# Minibinder design against an Alicyclobacillus phosphoenolpyruvate--glycerone phosphotransferase

A methionine on a helix of the target sat at the middle of this site, with other nonpolar side chains around it and acidic residues along one edge. The target was phosphoenolpyruvate--glycerone phosphotransferase from Alicyclobacillus, possibly a single domain of it, and the binder was a helical protein of 90 residues. All structures and changes in binding were predicted by computer, and none was measured at the bench.

Target sequence: MANISLLIVSHSRDLGAGLVTLLGQLAGPEVDLRHAAGLGDNIGTDATFIMKQLTHCPRDNEILIFFDLGSALMNTQMALELIDEDVQSRTHIVDAPLVEGAIAAAVSARAGMPVEQIMQHAREAKWMEKITREA

Starting binder: SRAERKAAVRRLAERRFAGDPEKLNRLLTAMARLKYNAQREPGGVSPEEIARRAVALARRLDPDEREVLLLFLYARYGPEIAEEVRRRAQ

Backbone model:
């Protein structure tokens, strides 16, 4: 059984919290959903907050991180540089569109897929068409 | 070990800046920018250029901030770069 945490890193607390709420409707009850979004009450990201959220994920979980902008990646990478090795080794930064990738991950995790397949489905969101022609 | 040195950076930073989370965030962001910009350059960045950029950052820091930066440089880039930056940043 795959034990999965999804961590949303965003410059906006409201965006991060809203996405976690949306993911909660899609993920199974066993999927751990968290955000490390915002810089206190301001727009930004906080490597210390990211580290804190990572350490609160269940110890047996693989952790998948989704992020909104390049500077969120920068602070996420710093957090991973400094976090304990046992957390770092279970953490994966997923190169996917924030919303679509996190949704694909939540759905795949609900289906009980292995973590590598969950990440692959999330990455594939980059080139999925949102608008489909009707026949 | 390398893992122990990285954990030491985090613990030192948290200990020194527990009362000033904004200062800690600015320091970690500056360190992150140093690392991130170096890794994005085509062809890589030489140890000498890493040291030059780190000296520039270190000169803008107070003694507590600089201690954290130096430990990070030691952990990530080794003692030679960390010692060079310590020496040149006064």
């Amino acid at each position: 059984m795959a034990n999965i945490s999804l961590l949303i890193v965003s410059h906006s607390r409201d965006l991060g919290a809203g996405l976690v709420t949306l993911l909660g409707q899609l993920a199974g009850p066993e999927v751990d959903l968290r955000h490390a979004a915002g810089l206190g009450d301001n727009i930004g990201t906080d490597a210390t907050f990211i580290m804190k959220q990572l350490t609160h994920c269940p110890r047996d979980n693989e952790i998948l991180i989704f992020f909104d902008l390049g500077s969120a990646l920068m602070n996420t990478q710093m957090a991973l540089e400094l976090i304990d090795e046992d957390v770092q080794s279970r953490t994966h930064i997923v190169d996917a569109p924030l919303v679509e990738g996190a949704i694909a991950a939540a759905v795949s995790a609900r289906a009980g897929m292995p973590v590598e397949q969950i990440m692959q489905h999330a990455r594939e969101a980059k080139w999925m068409e949102k608008i489909t022609r009707e026949a | 070990s390398r893992a122990e040195r990285k954990a030491a950076v985090r613990r030192l930073a948290e200990r020194r800046f527990a009362g000033d989370p904004e200062k800690l965030n600015r320091l970690l962001t500056a360190m992150a920018r140093l690392k991130y910009n170096a890794q994005r350059e085509p062809g890589g960045v030489s140890p000498e250029e890493i040291a030059r950029r780190a000296v520039a950052l270190a000169r803008r820091l107070d003694p507590d901030e600089r201690e954290v930066l130096l430990l990070f440089l030691y952990a990530r880039y080794g003692p030679e770069i960390a010692e060079e930056v310590r020496r040149r940043a006064q």

In the starting model, binder helix 2 lay across target Ala47, Leu73, Met74 and Met78. Helix 1 met target Glu81, Leu82 and Asp84, and helix 4 reached Met78 and Glu81. Each mutant was made from the incumbent, the best design up to then, and compared with it. All mutations were in the binder.

Mutant 1. Arginine 40 was changed to glutamine and arginine 76 to lysine. Arg40, on helix 2, had no lasting contact, while Arg76, on helix 4, formed a salt bridge with target Glu81. The mutant ranked better and became the incumbent. Lys76 kept the bridge and Gln40 stayed off the target, so the contacts did not explain the gain.

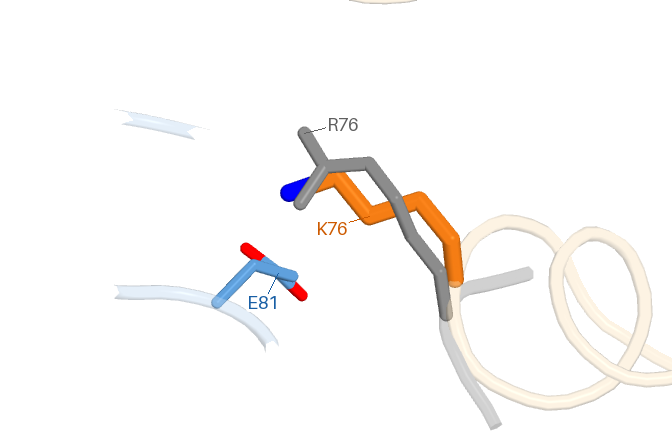
Arginine 76 to lysine beside target Glu81, with the old side chain gray, the new one orange and target residues blue. Throughout, dashed lines are the polar contacts of just the one model drawn; some don't hold up in repeat predictions, and the text doesn't count them.

Mutant 2. The mutations were threonine 29 to asparagine and tyrosine 36 to phenylalanine, both on helix 2. Thr29 had grazed target Met74 and Asn75, and Tyr36 had rested on Leu73 and Met74. This pair ranked far worse, and no reliable binding mode was predicted. The tyrosine hydroxyl may have mattered, or asparagine may have fitted poorly.

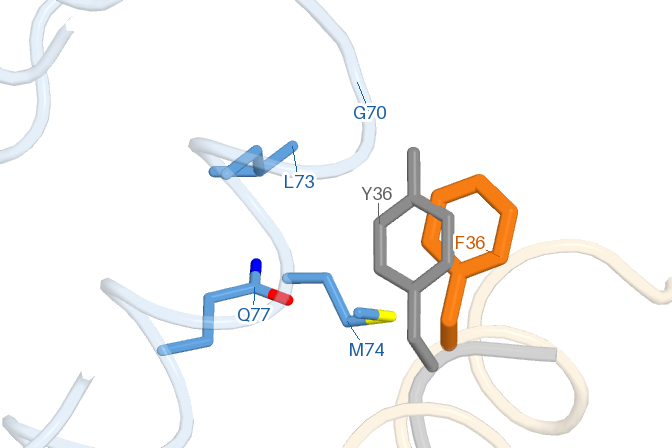
Tyrosine 36 to phenylalanine, overlaid on the incumbent's pose, with target Leu73, Met74 and Gln77.

Mutant 3. Lysine 6 to glutamate, on helix 1, came with alanine 32 to arginine, on helix 2. Lys6 had leaned on target Glu81, and Ala32 on Met74 and Met78. The result was far inferior by the score, and the binder could not be placed with confidence. Glutamate probably faced repulsion from the acidic edge, and arginine may have been too large and polar for the methionines.

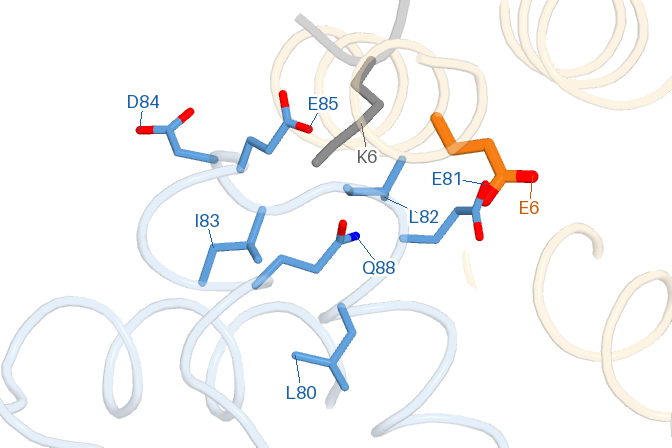
Lysine 6 to glutamate, overlaid on the incumbent's pose, with target Glu81, Asp84 and Glu85.

Mutant 4. Leucine 28 to isoleucine was paired with alanine 32 to asparagine. A turn apart on helix 2, Leu28 had touched target Ala47 and Ala32 the two methionines. The mutant ranked far worse, with its placement uncertain. Branching near the backbone at 28, or a polar amide against a nonpolar surface at 32, could have spoiled the fit.

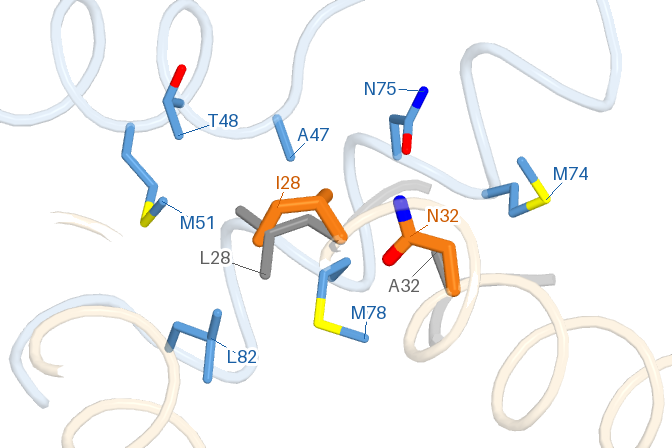
Leucine 28 to isoleucine and alanine 32 to asparagine, overlaid on the incumbent's pose, with target Ala47, Met74 and Met78.

Mutant 5. Glutamine 39 went to leucine and lysine 76 to asparagine. Gln39, on helix 2, had only brushed target Gln77, whereas Lys76 had paired with Glu81. The design was far inferior to the incumbent. Leu39 made no lasting contact, and the short, neutral Asn76 hardly reached Glu81. Binder Lys35 gained a salt bridge and Tyr36 a hydrogen bond to that glutamate, but these apparently could not replace the link from helix 4.

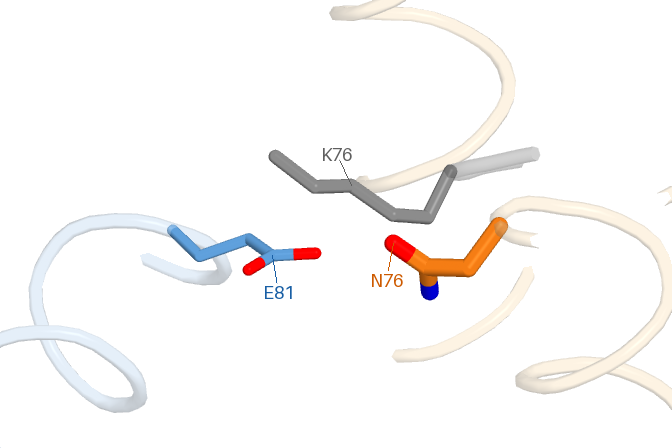
Lysine 76 to asparagine, with target Glu81.

Mutant 6. This mutant combined lysine 35 to tyrosine with tyrosine 36 to tryptophan. On helix 2, Lys35 had lain against target Glu81, and Tyr36 against Leu73 and Met74. It ranked worse. Tyr35 hydrogen-bonded to Glu81, and Trp36 extended its position's contacts to Gln77. Binder Lys6 also bonded to target Gln88, and binder Met31 settled on Met78. These added contacts left the decline unexplained.

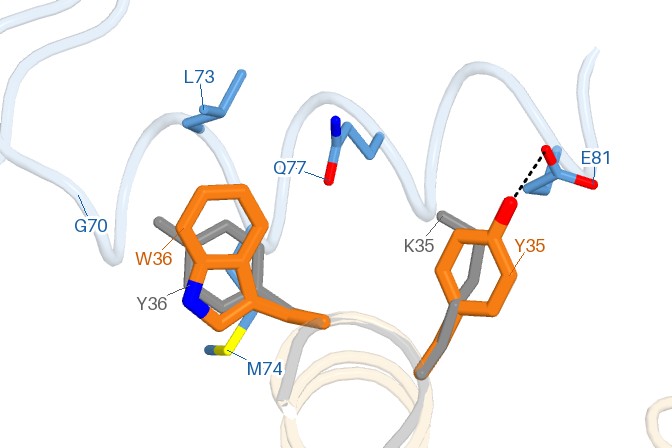
Lysine 35 to tyrosine and tyrosine 36 to tryptophan, with target Leu73, Met74, Gln77 and Glu81.

Mutant 7. Lysine 35 to isoleucine was joined by asparagine 37 to aspartate. Lys35 had contacted target Glu81, and Asn37, also on helix 2, had no regular partner. The mutant proved far superior by the score, and both mutations were carried forward. Neither new residue held a contact with the target. Binder Lys6 bonded to Gln88 and Met31 met Met78, but both had done so in mutant 6 too. The benefit may have been indirect, perhaps through the binder's own packing.

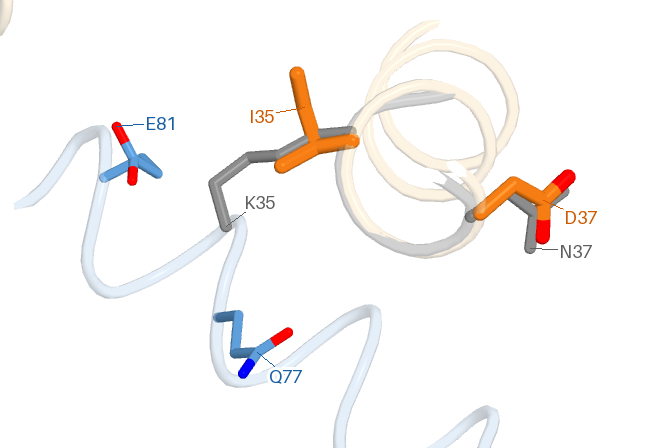
Lysine 35 to isoleucine and asparagine 37 to aspartate, with target Gln77 and Glu81.

Mutant 8. Leucine 28 became histidine and threonine 29 became phenylalanine. The leucine had sat on target Ala47, and the threonine had skimmed Met74 and Asn75. The combination ranked far worse and gave no dependable pose. Adjacent rings may have crowded the interface, and histidine was also more polar than the leucine it replaced.

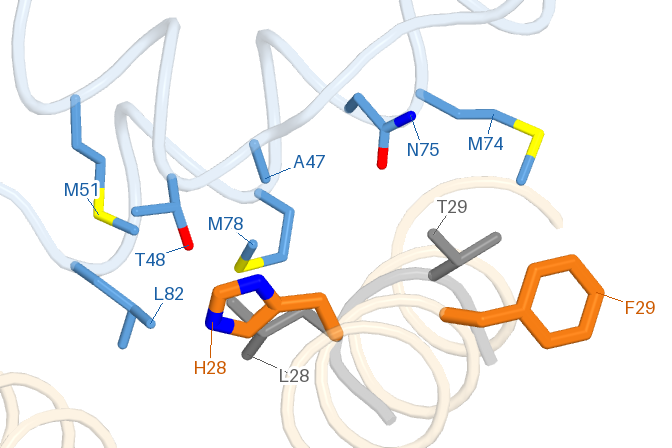
Leucine 28 to histidine and threonine 29 to phenylalanine, with target Ala47, Met74, Asn75 and Met78.

Mutant 9. Asparagine 25 to histidine accompanied leucine 28 to alanine. From helix 2, Asn25 had touched Leu39 in a target loop, and Leu28 had touched Ala47. By the score, this mutant was far inferior. His25 kept the loop contact, and binder Arg10 picked up target Met51. Ala28, however, lost Ala47 and only grazed Met78, probably leaving nonpolar space unfilled.

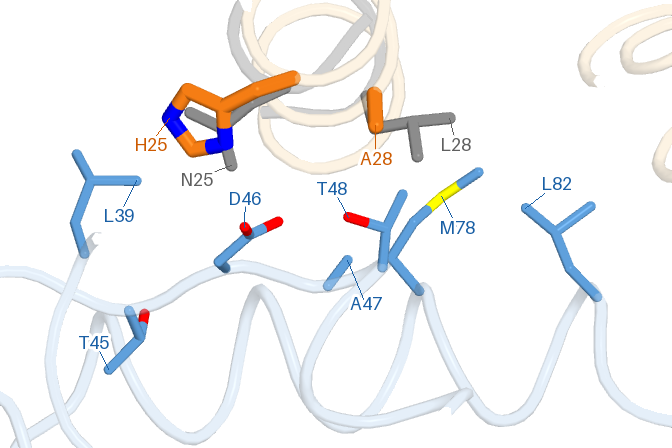
Asparagine 25 to histidine and leucine 28 to alanine, with target Leu39, Ala47 and Met78.

Mutant 10. Arginine 2 was changed to glutamate and leucine 28 to serine. Arg2, on helix 1, had made glancing contact with target Glu81, and Leu28 had covered Ala47. The mutant ranked far worse, and its position on the target was unresolved. Serine likely offered too little nonpolar surface, and the charge reversal near Glu81 may have added to the cost.

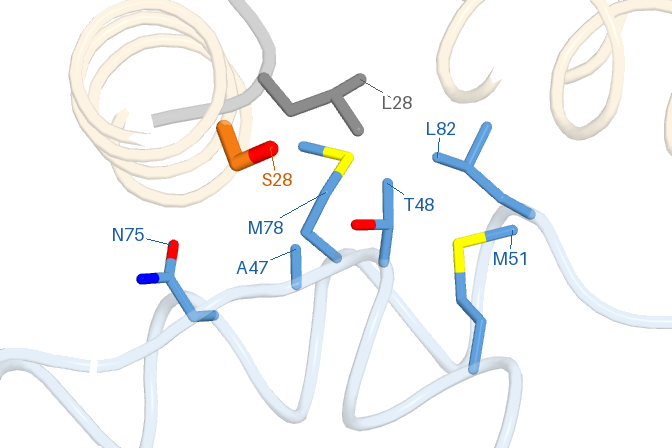
Leucine 28 to serine, with target Ala47, Met51, Met78 and Leu82.

Mutant 11. The changes were arginine 10 to methionine and leucine 28 to phenylalanine. Arg10, on helix 1, had lain on target Leu82, hydrogen-bonded to its backbone and formed a salt bridge with Asp84; Leu28 had met Ala47. This design was inferior to the incumbent. Met10 lay on Met51 and Leu82, Phe28 shifted to Thr48 and Leu82, and binder Lys6 lost its bond to Gln88. The new nonpolar packing seemingly fell short of replacing the lost polar bonds.

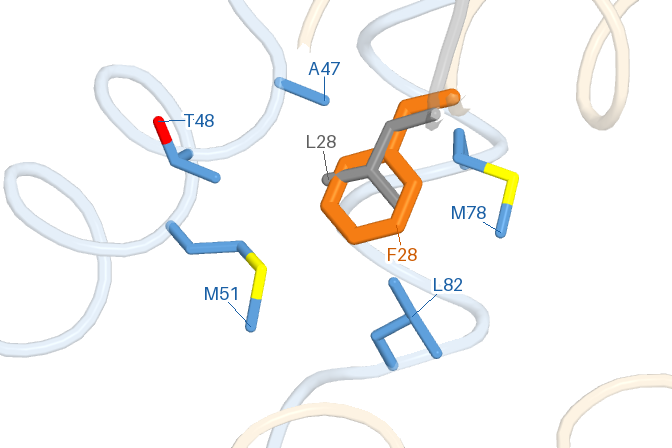
Leucine 28 to phenylalanine, with target Ala47, Thr48 and Leu82.

Mutant 12. Asparagine 25 to aspartate was combined with phenylalanine 72 to threonine. Asn25 had touched target Leu39, and Phe72, on helix 4, had by then covered both Met78 and Leu82. The mutant ranked far worse. Asp25 moved to Gly44 and Thr45 and hydrogen-bonded to Thr48, while binder Arg2 bridged to Glu85 and Lys6 bonded to the Ile83 backbone. Thr72 scarcely reached Leu82, so the missing ring was a plausible cause.

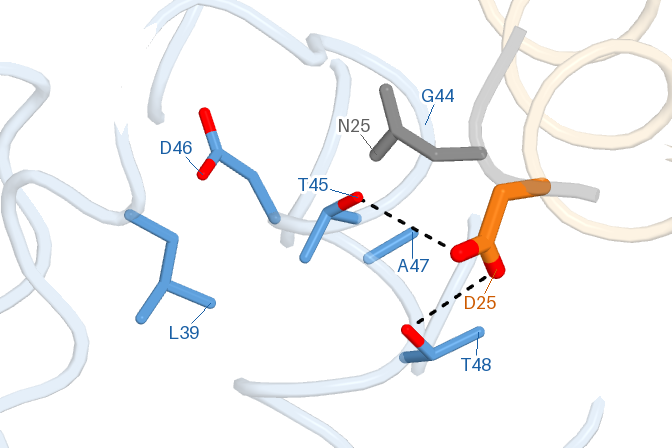
Asparagine 25 to aspartate, with target Leu39, Gly44, Thr45 and Thr48.

Mutant 13. Arginine 2 to glutamine came with leucine 28 to glutamine. The arginine had brushed target Glu81, and the leucine had rested on Ala47. The pair was far inferior by the score, and no trustworthy complex emerged. Glutamine was close to leucine in size, which suggested that polarity at 28 was unwelcome, although the lost charge at 2 could have contributed.

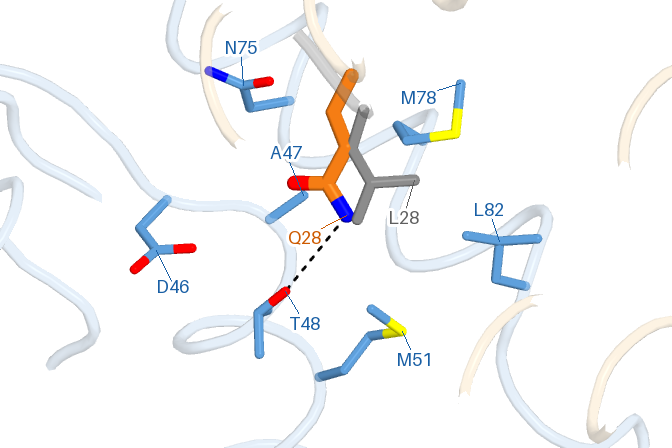
Leucine 28 to glutamine, with target Ala47, Met51, Met78 and Leu82.

Mutant 14. Alanine 3 went to leucine and leucine 28 to methionine. Ala3, on helix 1, had no persistent contact, and Leu28 had lain against target Ala47. The mutant ranked worse. Leu3 reached Glu85, Met28 spanned Ala47, Met78 and Leu82, and binder Lys6 let go of Gln88. As with phenylalanine, a large nonpolar residue at 28 seemed to preserve the pose, but wider contact brought no advantage.

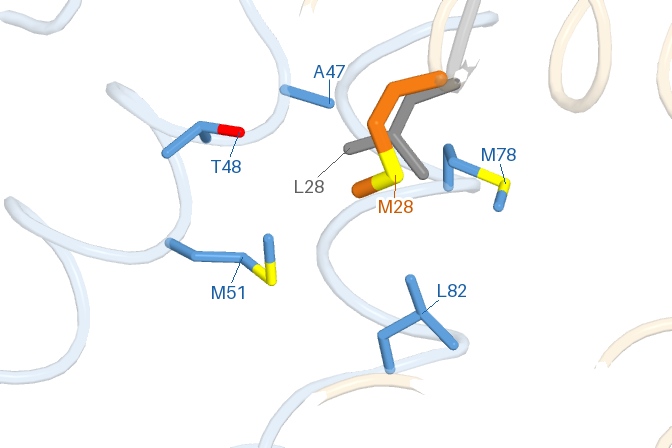
Leucine 28 to methionine, with target Ala47, Met78 and Leu82.

Mutant 15. The mutations were leucine 28 to isoleucine and alanine 32 to isoleucine, at the positions facing target Ala47 and the Met74 and Met78 pair, respectively. The design ranked far worse, without a credible pose. Both replacements were nonpolar, so shape was the likelier problem. Position 32 may have had room only for a small residue, though isoleucine at 28 was shared with mutant 4 and could also have been responsible.

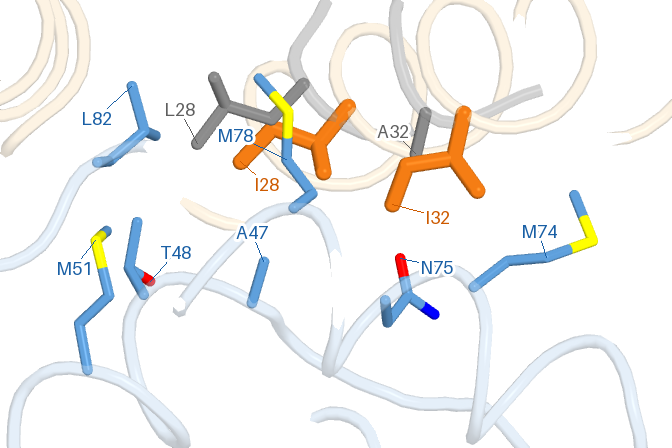
Leucine 28 to isoleucine and alanine 32 to isoleucine, with target Ala47, Met74 and Met78.

Mutant 16. Arginine 33 to isoleucine was paired with phenylalanine 72 to tryptophan. Arg33, on helix 2, had leaned on target Met74, and Phe72 on Met78 and Leu82. The score found this mutant far inferior. Ile33 kept Met74, binder Leu28 gained Met78, and binder Thr29 hydrogen-bonded to Asn75. Trp72 held Met78 but lost Leu82, suggesting that the larger ring fitted less well.

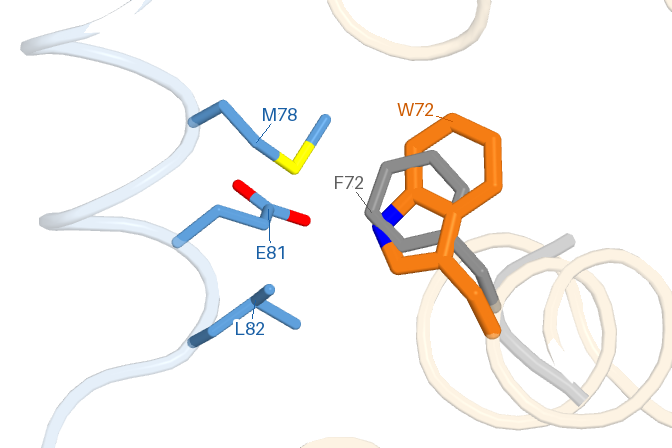
Phenylalanine 72 to tryptophan, with target Met78, Glu81 and Leu82.

Mutant 17. Alanine 3 became glutamate and threonine 29 became serine. Ala3 had no regular partner, and Thr29 had lightly touched target Met74 and Asn75. The mutant ranked better and took over as the incumbent. Ser29 hydrogen-bonded to Asn75. Glu3 lay against Glu85 and bonded to its backbone, despite the nearby like charges of Asp84 and Glu85. Binder Lys6 left Glu81 and Gln88 for the Ile83 backbone. The new hydrogen bonds may have outweighed the repulsion, but neither mutation could be credited alone.

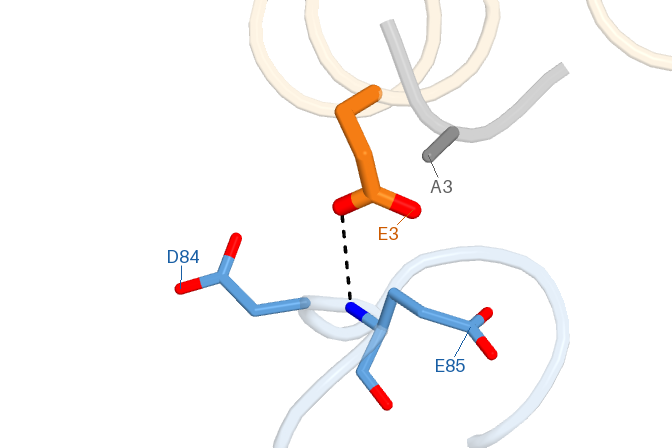
Alanine 3 to glutamate, with target Asp84 and Glu85.

Mutant 18. Arginine 33 was changed to lysine and lysine 76 to alanine. Arg33 had contacted target Met74, and Lys76 had both lain against Glu81 and formed a salt bridge with it. This mutant ranked far worse. Lys33 retained Met74, but Ala76 lost touch with the target and binder Phe72 came off Leu82. As in mutant 5, removing the bridge from helix 4 was the likely cause.

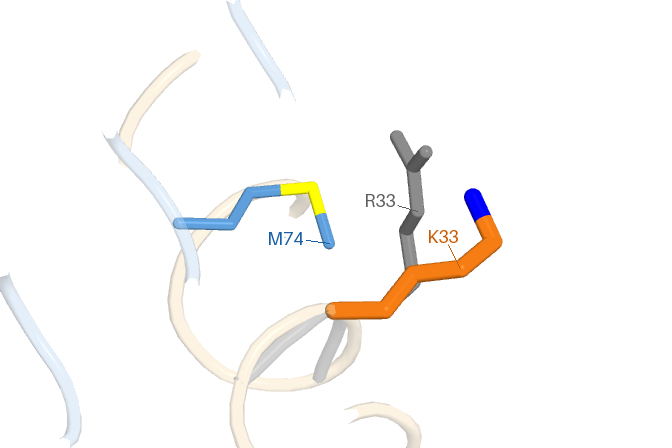
Arginine 33 to lysine, with target Met74.

The best design overall was mutant 17, which ranked far better than the start and had a confidently predicted interface. It carried alanine 3 to glutamate, threonine 29 to serine, lysine 35 to isoleucine, asparagine 37 to aspartate, arginine 40 to glutamine and arginine 76 to lysine.

Final binder: SREERKAAVRRLAERRFAGDPEKLNRLLSAMARLIYDAQQEPGGVSPEEIARRAVALARRLDPDEREVLLLFLYAKYGPEIAEEVRRRAQ

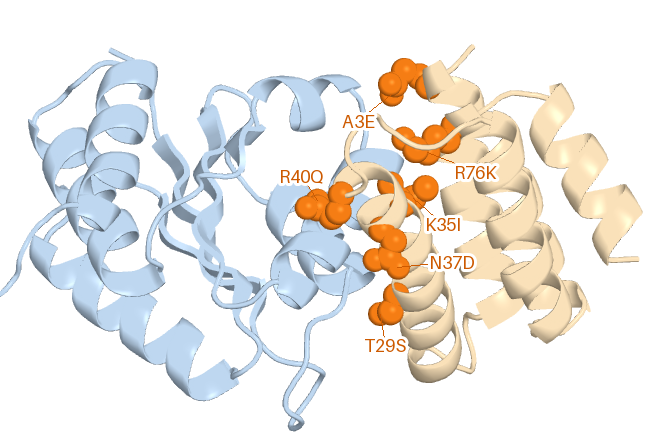
The final complex, with the target pale blue, the binder pale orange and side chains that differ from the start as orange spheres.

Every mutant changed two residues, so preferences at single positions remained inferences. The predictions favored a closely fitted nonpolar core: binder Leu28 on target Ala47, the small Ala32 against Met74 and Met78, Tyr36 on Leu73 and Met74, and Phe72 across Met78 and Leu82, supported by Val9 and Met31. Around that core they favored a long, positive side chain at 76 for target Glu81, Arg10 for Asp84 and the Leu82 backbone, and a small hydroxyl-bearing residue at 29 for Asn75. Binder Lys6 and Glu3 supplied hydrogen bonds to the target backbone along the acidic edge.

The predictions disfavored small or polar residues at 28, anything tried that was larger than alanine at 32, a much smaller or larger residue at 72, and short, neutral residues at 76. Extra contacts alone were a poor guide, and the largest predicted gain came with Ile35 and Asp37, neither of which held a contact with the target.